User: The target is the cell envelope integrity protein TolA from Gammaproteobacteria: MAASPDKAIETQYVSSSERTSDVSEDIRLYAHQIKSAIEKQFGDASKYSGKECTLRMHMAPNGLLLEVKRESGDLDLCREAMNAIKNADIPAPPSPEVYKVFQNGVLDFKP

The starting design is a 76-residue minibinder: HKKLKIRLRPPMMPEDYYLAYNILKKTNVSPAMQALLKKLEGMSEEEMMKYMMKNPKAQKIMEEAFQEFVDAGDNQ

Predicted structure:
């Protein structure tokens, strides 16, 4: 008769319920990560000062932005924004709850 | 030197109102959203979805507040 000796002691060390309430922090951080990744690929935006571009996008579960389409805005700015998105290294969402928030979204570019 | 502003707007579907409520009640929000939070307090998820779906003004208030919450990650 084999007993399972793994009375793992360590589990009670931590952590906490606080971490389960951090979905809002994950959402805020992930939004920042998406925007930063795109911004890093965007060139000098000053030539589009005063212009706007609005793109619609869909995100795959791994963070890849699919189906990026212009909804409105300056054509040249939007082309540059779409190229920036294509080149951006967007990380995967950290959880299904965060993915759901950003699964469909709109990106506004306002230099 | 001008800074590019990128805004990410997640569209808010009816099933998202309860998640947004639970996030925004822990957040510094506008007076309009504070008043909406008080109206929603105590509602079930189903009651909240029904109320929000019937109230376009409330939808706009919550969408704007959630957008500001998402935008705040830029400003640290």
């Amino acid at each position: 008769m084999a007993a399972s000796p793994d009375k793992a002691i360590e589990t009670q060390y931590v952590s906490s319920s606080e971490r389960t309430s951090d979905v809002s922090e994950d959402i805020r951080l992930y939004a920042h990560q998406i925007k930063s990744a795109i911004e890093k690929q965007f060139g000098d935006a000053s030539k589009y000062s005063g212009k706007e571009c609005t793109l619609r996008m869909h995100m795959a579960p791994n963070g890849l932005l699919l189906e990026v389409k212009r909804e409105s805005g300056d054509l040249d700015l939007c082309r540059e924004a779409m190229n920036a998105i294509k080149n951006a290294d967007i990380p995967a969402p950290p959880s299904p709850e965060v993915y759901k928030v950003f699964q469909n979204g709109v990106l506004d570019f306002k230099p | 030197h001008k800074k590019l502003k990128i805004r990410l707007r997640p569209p808010m579907m009816p099933e998202d109102y309860y998640l947004a409520y639970n996030i925004l009640k822990k957040t510094n929000v506008s007076p309009a959203m504070q008043a909406l939070l008080k109206k929603l307090e105590g509602m079930s998820e189903e009651e909240m979805m029904k109320y929000m779906m019937k109230n376009p003004k409330a939808q706009k208030i919550m969408e704007e507040a959630f957008q500001e919450f998402v935008d705040a990650g830029d400003n640290q």

Where do they meet?

Expert: Binder K5, R7 and R9 form a strand that pairs with the backbone of target K110, D108 and V106. Between them, I6 and L8 rest against a largely nonpolar surface including target I34, I38, F102, L107 and F109. The binder's fourth helix lies along target S24 to K35 and also reaches V101. All structures and binding effects here are computed, not measured.

User: The first candidate is L4→M. This binder loop leucine touches target F42, A45 and P111. What is the verdict: tighter, looser or the same?

Expert: Tighter, by prediction. Methionine keeps those partners and adds target L77, F109 and K110, while binder K2 gains a backbone hydrogen bond with target A45. The longer, flexible chain probably reaches further into this hydrophobic patch. This candidate becomes the reference.

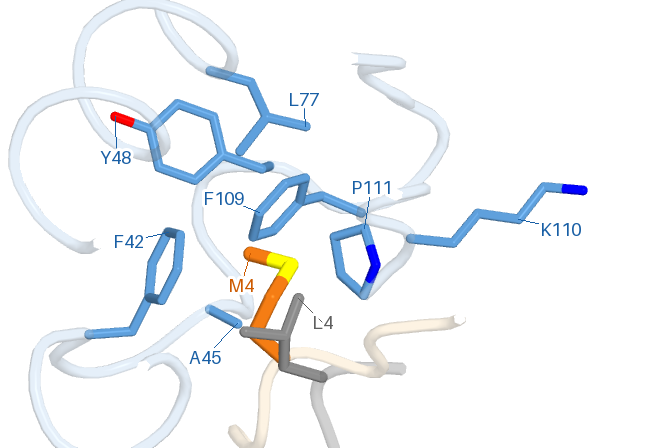
L4→M, with the old side chain gray, the new one orange, and target residues including F42, L77 and F109 blue. Dashes in these pictures mark polar contacts in a single prediction; a bond that most other predictions lack is treated as absent in the text.

User: Binder F69, in the fourth helix, lies against target S24, I27 and R28. Does F69→A leave binding unchanged?

Expert: No, predicted binding goes down. Alanine only grazes R28, suggesting that a methyl group cannot cover the surface the ring spans. F69 stays.

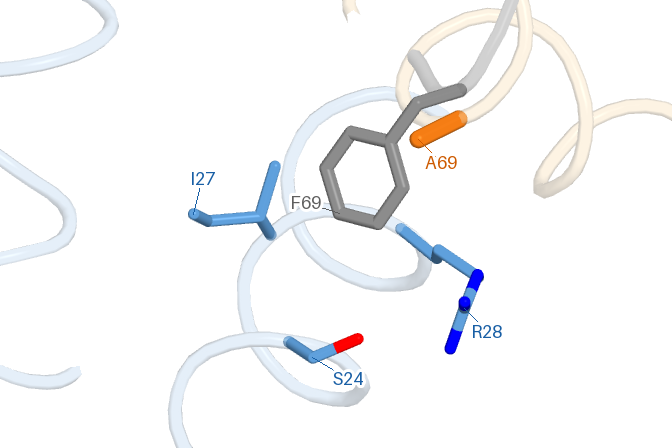
F69→A beside target S24, I27 and R28.

User: In the same helix, G73 just brushes target R28 and H32. Would G73→L improve on the reference?

Expert: Yes, a predicted improvement. Leucine settles against target R28, L29 and H32, and binder D71 gains a salt bridge to target K35. Leucine likely fills space that glycine leaves empty, and it generally suits a helix better. The swap joins M4 in the reference.

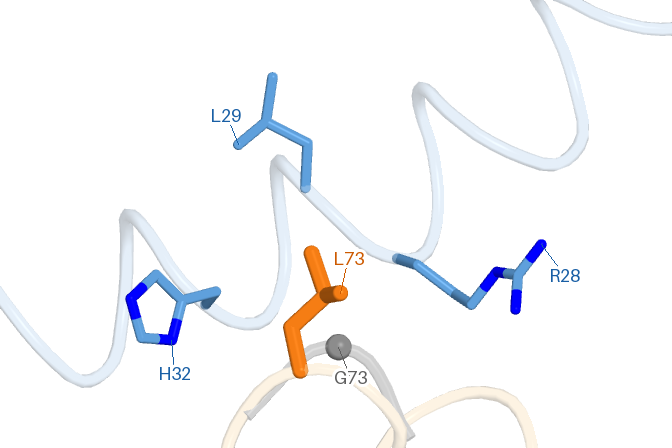
G73→L beside target R28, L29 and H32.

User: I23, in the binder's first helix, lightly touches target S24 and I27. How does I23→L stack up against the reference?

Expert: Roughly level in predicted binding. Leucine meets both residues more fully, and binder V70 picks up target F102, without a clear benefit. The two similarly sized hydrophobic side chains seem interchangeable here. The reference keeps I23.

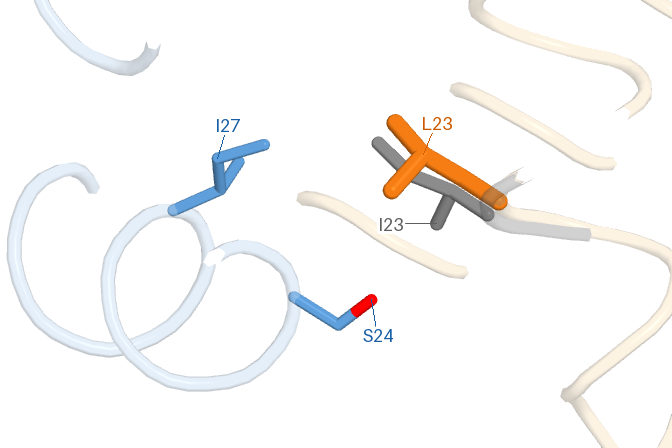
I23→L near target S24 and I27.

User: Binder M4 sits among target F42, A45, L77, F109, K110 and P111. Is M4→G tighter, looser or the same?

Expert: Much looser, as modelled. Glycine manages only a glancing contact with target E39, and binder H1 and K2 lose interactions with target D44 and A45. Methionine appears to anchor this whole end of the binder, and it stays.

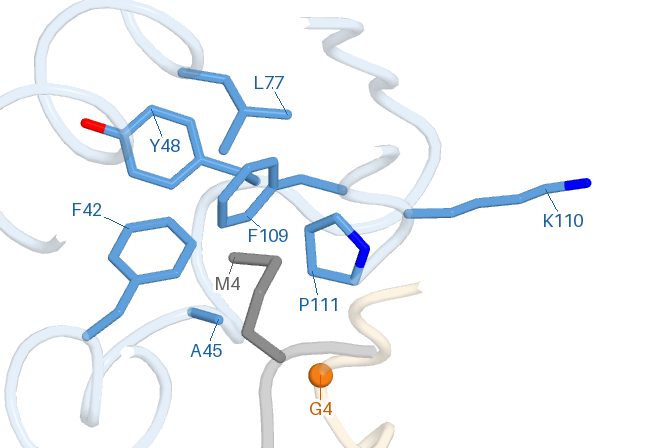
M4→G with target F42, A45, L77, F109 and their neighbors.

User: K26, in the binder's first helix, has no consistent partner on the target. Does K26→L leave binding unchanged?

Expert: Yes, the prediction is essentially unchanged. Leucine finds no lasting partner either, which probably explains the indifference, although binder P10 gains contact with target F102. The swap is not carried forward.

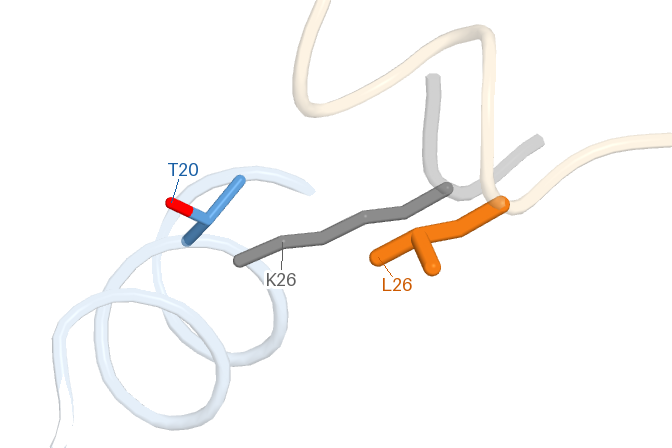
K26→L shown with target T20.

User: Binder loop residue K2 hydrogen-bonds through its backbone to target D44 and A45, and touches A45, S46 and P111. Would K2→W be an improvement?

Expert: No, a large predicted setback. Tryptophan contacts target E39, F42, A45, F109, K110 and P111, and the binder shifts. Its M4 leaves target F42 for K35 and I38, its K5 gains a backbone bond to target D108, and its H1 and K3 lose contacts. The bulky ring may compete for the patch that methionine already fills. K2 stays.

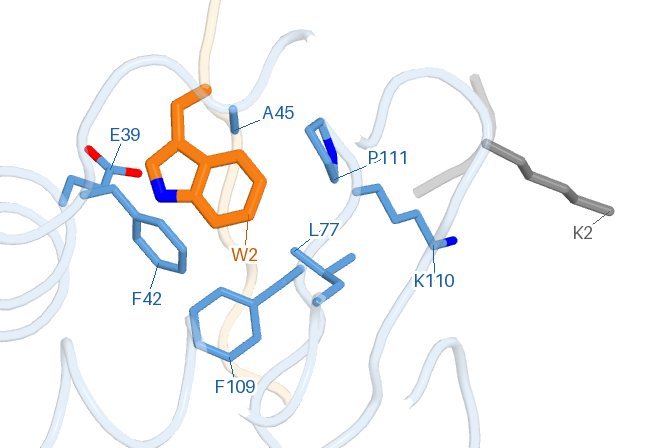
K2→W near target E39, F42, F109 and P111, with the old binder laid onto the new pose.

User: Binder L73 rests against target R28, L29 and H32. How does L73→E compare with the reference?

Expert: Behind it in predicted binding. Glutamate trades that packing for a salt bridge to target K35, while binder D71 and D74 lose theirs to the same lysine. The new charge seems merely to displace existing partners at the cost of nonpolar contact. L73 remains.

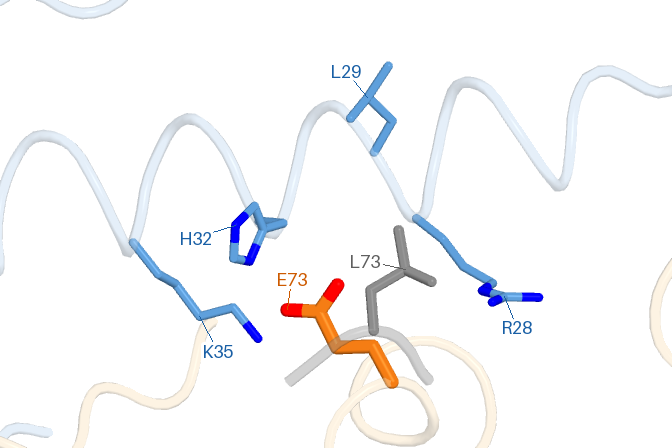
L73→E with target R28, L29, H32 and K35.

User: R7, in the binder's strand, pairs backbone to backbone with target D108. What is the verdict on R7→M?

Expert: Far looser, by prediction, although the backbone bond survives. Binder M4 loses target K110 and binder L8 loses target I34, while binder P11, V70 and D74 gain contacts with target G105, F102 and H32, respectively. Losing a positive charge near D108 might matter, but these mixed changes do not explain so large a drop. R7 stays.

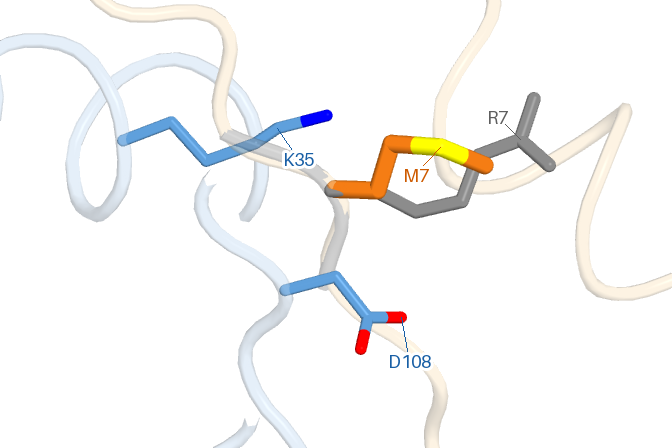
R7→M beside target K35 and D108.

User: D16, in the binder's first helix, grazes target K100. Does D16→E leave binding unchanged?

Expert: No, computed binding goes down. Glutamate only skims target K100 and V101, forming no salt bridge despite its extra reach, and binder P10 gains target F102. The contacts offer no clear cause. The reference is unchanged.

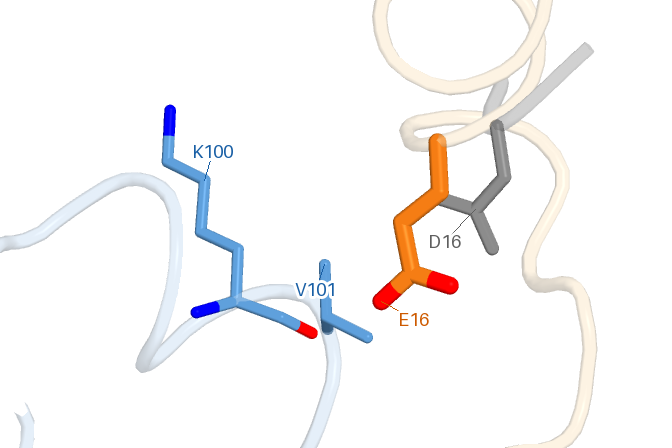
D16→E near target K100 and V101.

User: F66, in the binder's fourth helix, leans on target V101. Would replacing the reference with the F66→Q candidate help?

Expert: No, it is a major setback in the predictions. Glutamine keeps no persistent contact with the target, and a new contact between binder I23 and target I27 does not compensate. A polar amide is probably a poor substitute for a ring against valine. F66 is kept.

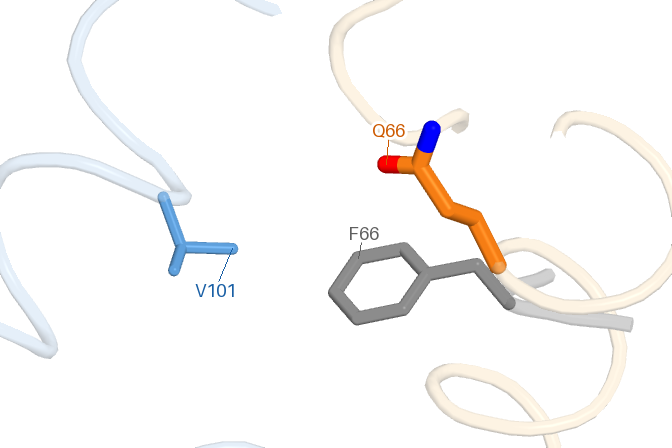
F66→Q beside target V101.

User: Back at binder F69, which covers target S24, I27 and R28, how does F69→Y stack up?

Expert: Far behind on predicted binding. Tyrosine still touches S24 and R28 and hydrogen-bonds to the S24 backbone, but loses I27. The backbone of binder V70 also gains a bond to target K35. Accommodating the hydroxyl may pull the ring off I27, a hydrophobic contact that alanine loses too. F69 stays.

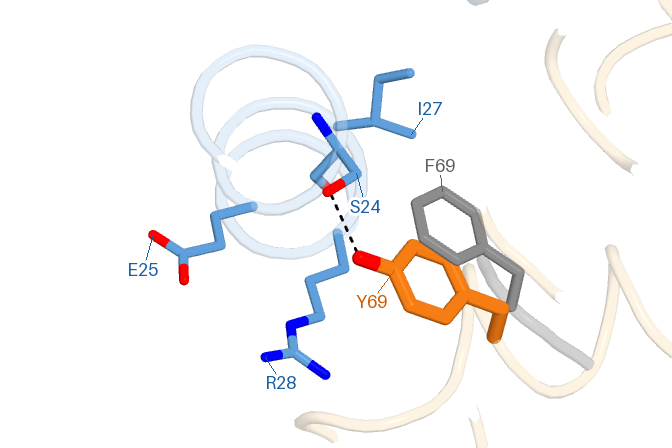
F69→Y with target S24, E25, I27 and R28.

User: L73→A shortens the binder side chain that meets target R28, L29 and H32. Tighter, looser or the same?

Expert: Looser, as computed. Alanine retains only R28, and the bridge from binder D71 to target K35 disappears. Since alanine also favors helices, leucine's advantage probably involves its reach to L29 and H32. The reference keeps L73.

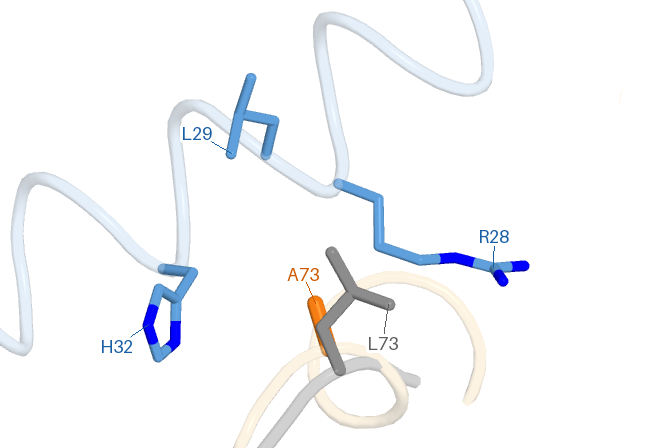
L73→A beside target R28, L29 and H32.

User: Binder I23 makes only light contact with target S24 and I27. Does I23→Q leave binding unchanged?

Expert: No, predicted binding falls sharply. This candidate cannot be placed reliably on the target, so its contacts and the cause are uncertain. Given that leucine is tolerated, the position may need a hydrophobic side chain, perhaps to support the binder's own fold. I23 remains.

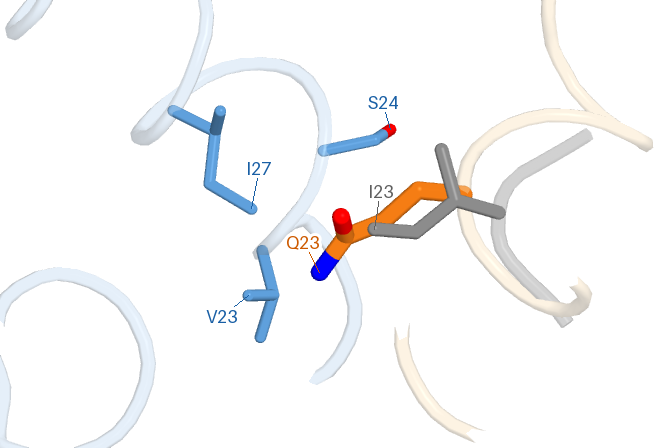
I23→Q with target V23, S24 and I27.

User: Binder D16 still just brushes target K100. Would D16→I improve on the reference?

Expert: Yes, binding is expected to improve. Isoleucine lies against K100, plausibly along the lysine's hydrocarbon stem, making a fuller contact than either acidic residue does. Binder P10 gains target F102, but that also happens with K26→L and D16→E, so it is unlikely to explain the gain alone. I16 joins M4 and L73 in the reference.

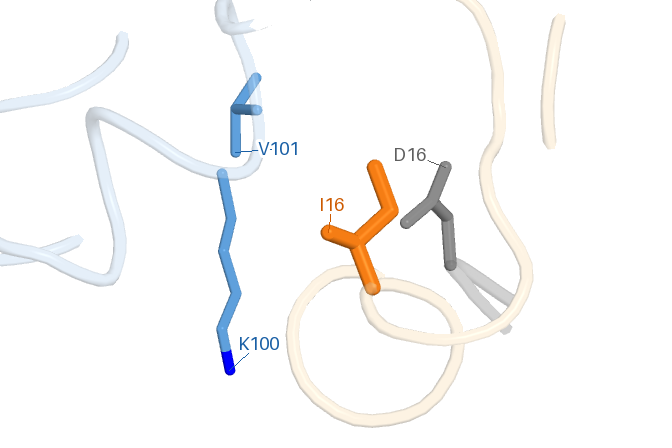
D16→I near target K100 and V101.

User: P10, in the loop after the binder's strand, now touches target V101 and F102. Where does P10→F stand against the reference?

Expert: Far behind it, by prediction. Phenylalanine meets the same residues, so the contacts leave the loss unexplained. Proline's rigidity may hold the loop in a useful shape. P10 stays.

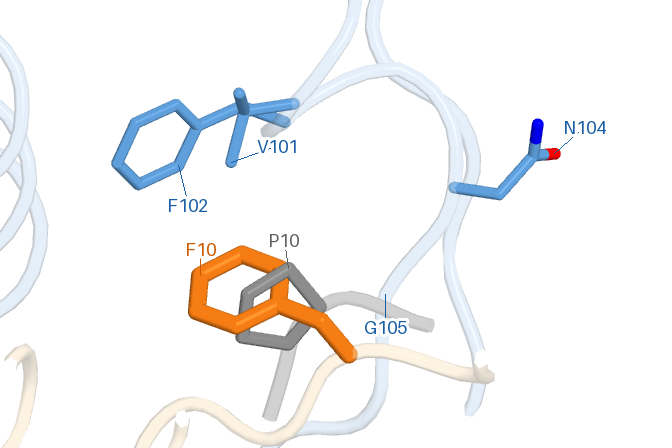
P10→F with target V101, F102, N104 and G105.

User: R7→K changes the binder residue whose backbone pairs with target D108. Tighter, looser or the same?

Expert: Much looser in the predictions. The backbone bond persists, and binder P11 and V70 gain target G105 and F102, respectively, while binder P10 loses F102. Lysine keeps the charge yet fares badly, like methionine, so charge alone is not the explanation. Arginine's shape or guanidinium group may matter in a way the contacts do not show. R7 is kept.

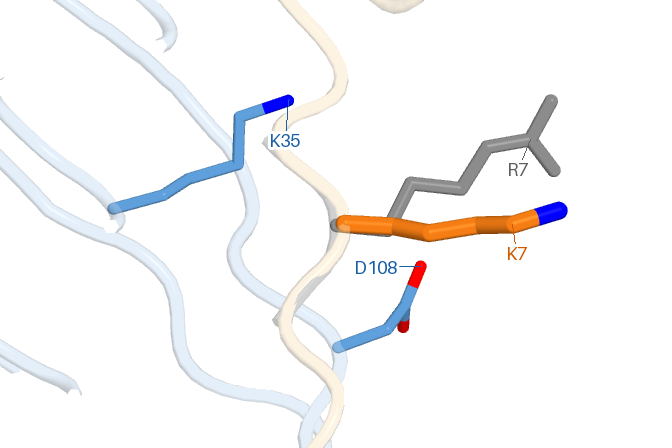
R7→K beside target K35 and D108.

User: Which design comes out best overall?

Expert: The one carrying L4→M + G73→L + D16→I, which has a confidently modelled interface and is predicted to bind far better than the start. Its sequence is: HKKMKIRLRPPMMPEIYYLAYNILKKTNVSPAMQALLKKLEGMSEEEMMKYMMKNPKAQKIMEEAFQEFVDALDNQ

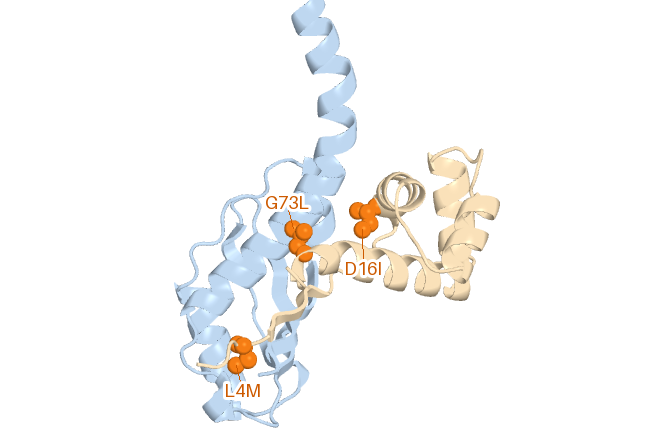
The final complex, with the target pale blue, the binder pale orange, and side chains that differ from the start as orange spheres.

User: What does this target want from a binder?

Expert: The predictions favor a paired strand flanked by well-fitted hydrophobic side chains. Binder residues 5 to 9 supply the pairing, with I6 and L8 against the target and R9 forming a salt bridge to target D108, though no swap tests those three side chains.

The gains come from methionine at binder position 4, reaching target F42, L77 and F109; leucine at 73, against target R28 and H32; and isoleucine at 16, along target K100. The predictions also favor keeping phenylalanine at 66 and 69, isoleucine or leucine at 23, proline at 10 and specifically arginine at 7.

They disfavor trimming positions 4, 69 or 73, putting glutamine at 23 or 66, placing acids at 16 or 73, and crowding M4 with tryptophan at 2. Even conservative swaps such as F69→Y and R7→K can carry a large predicted cost, and an added hydrogen bond or salt bridge need not repay lost packing.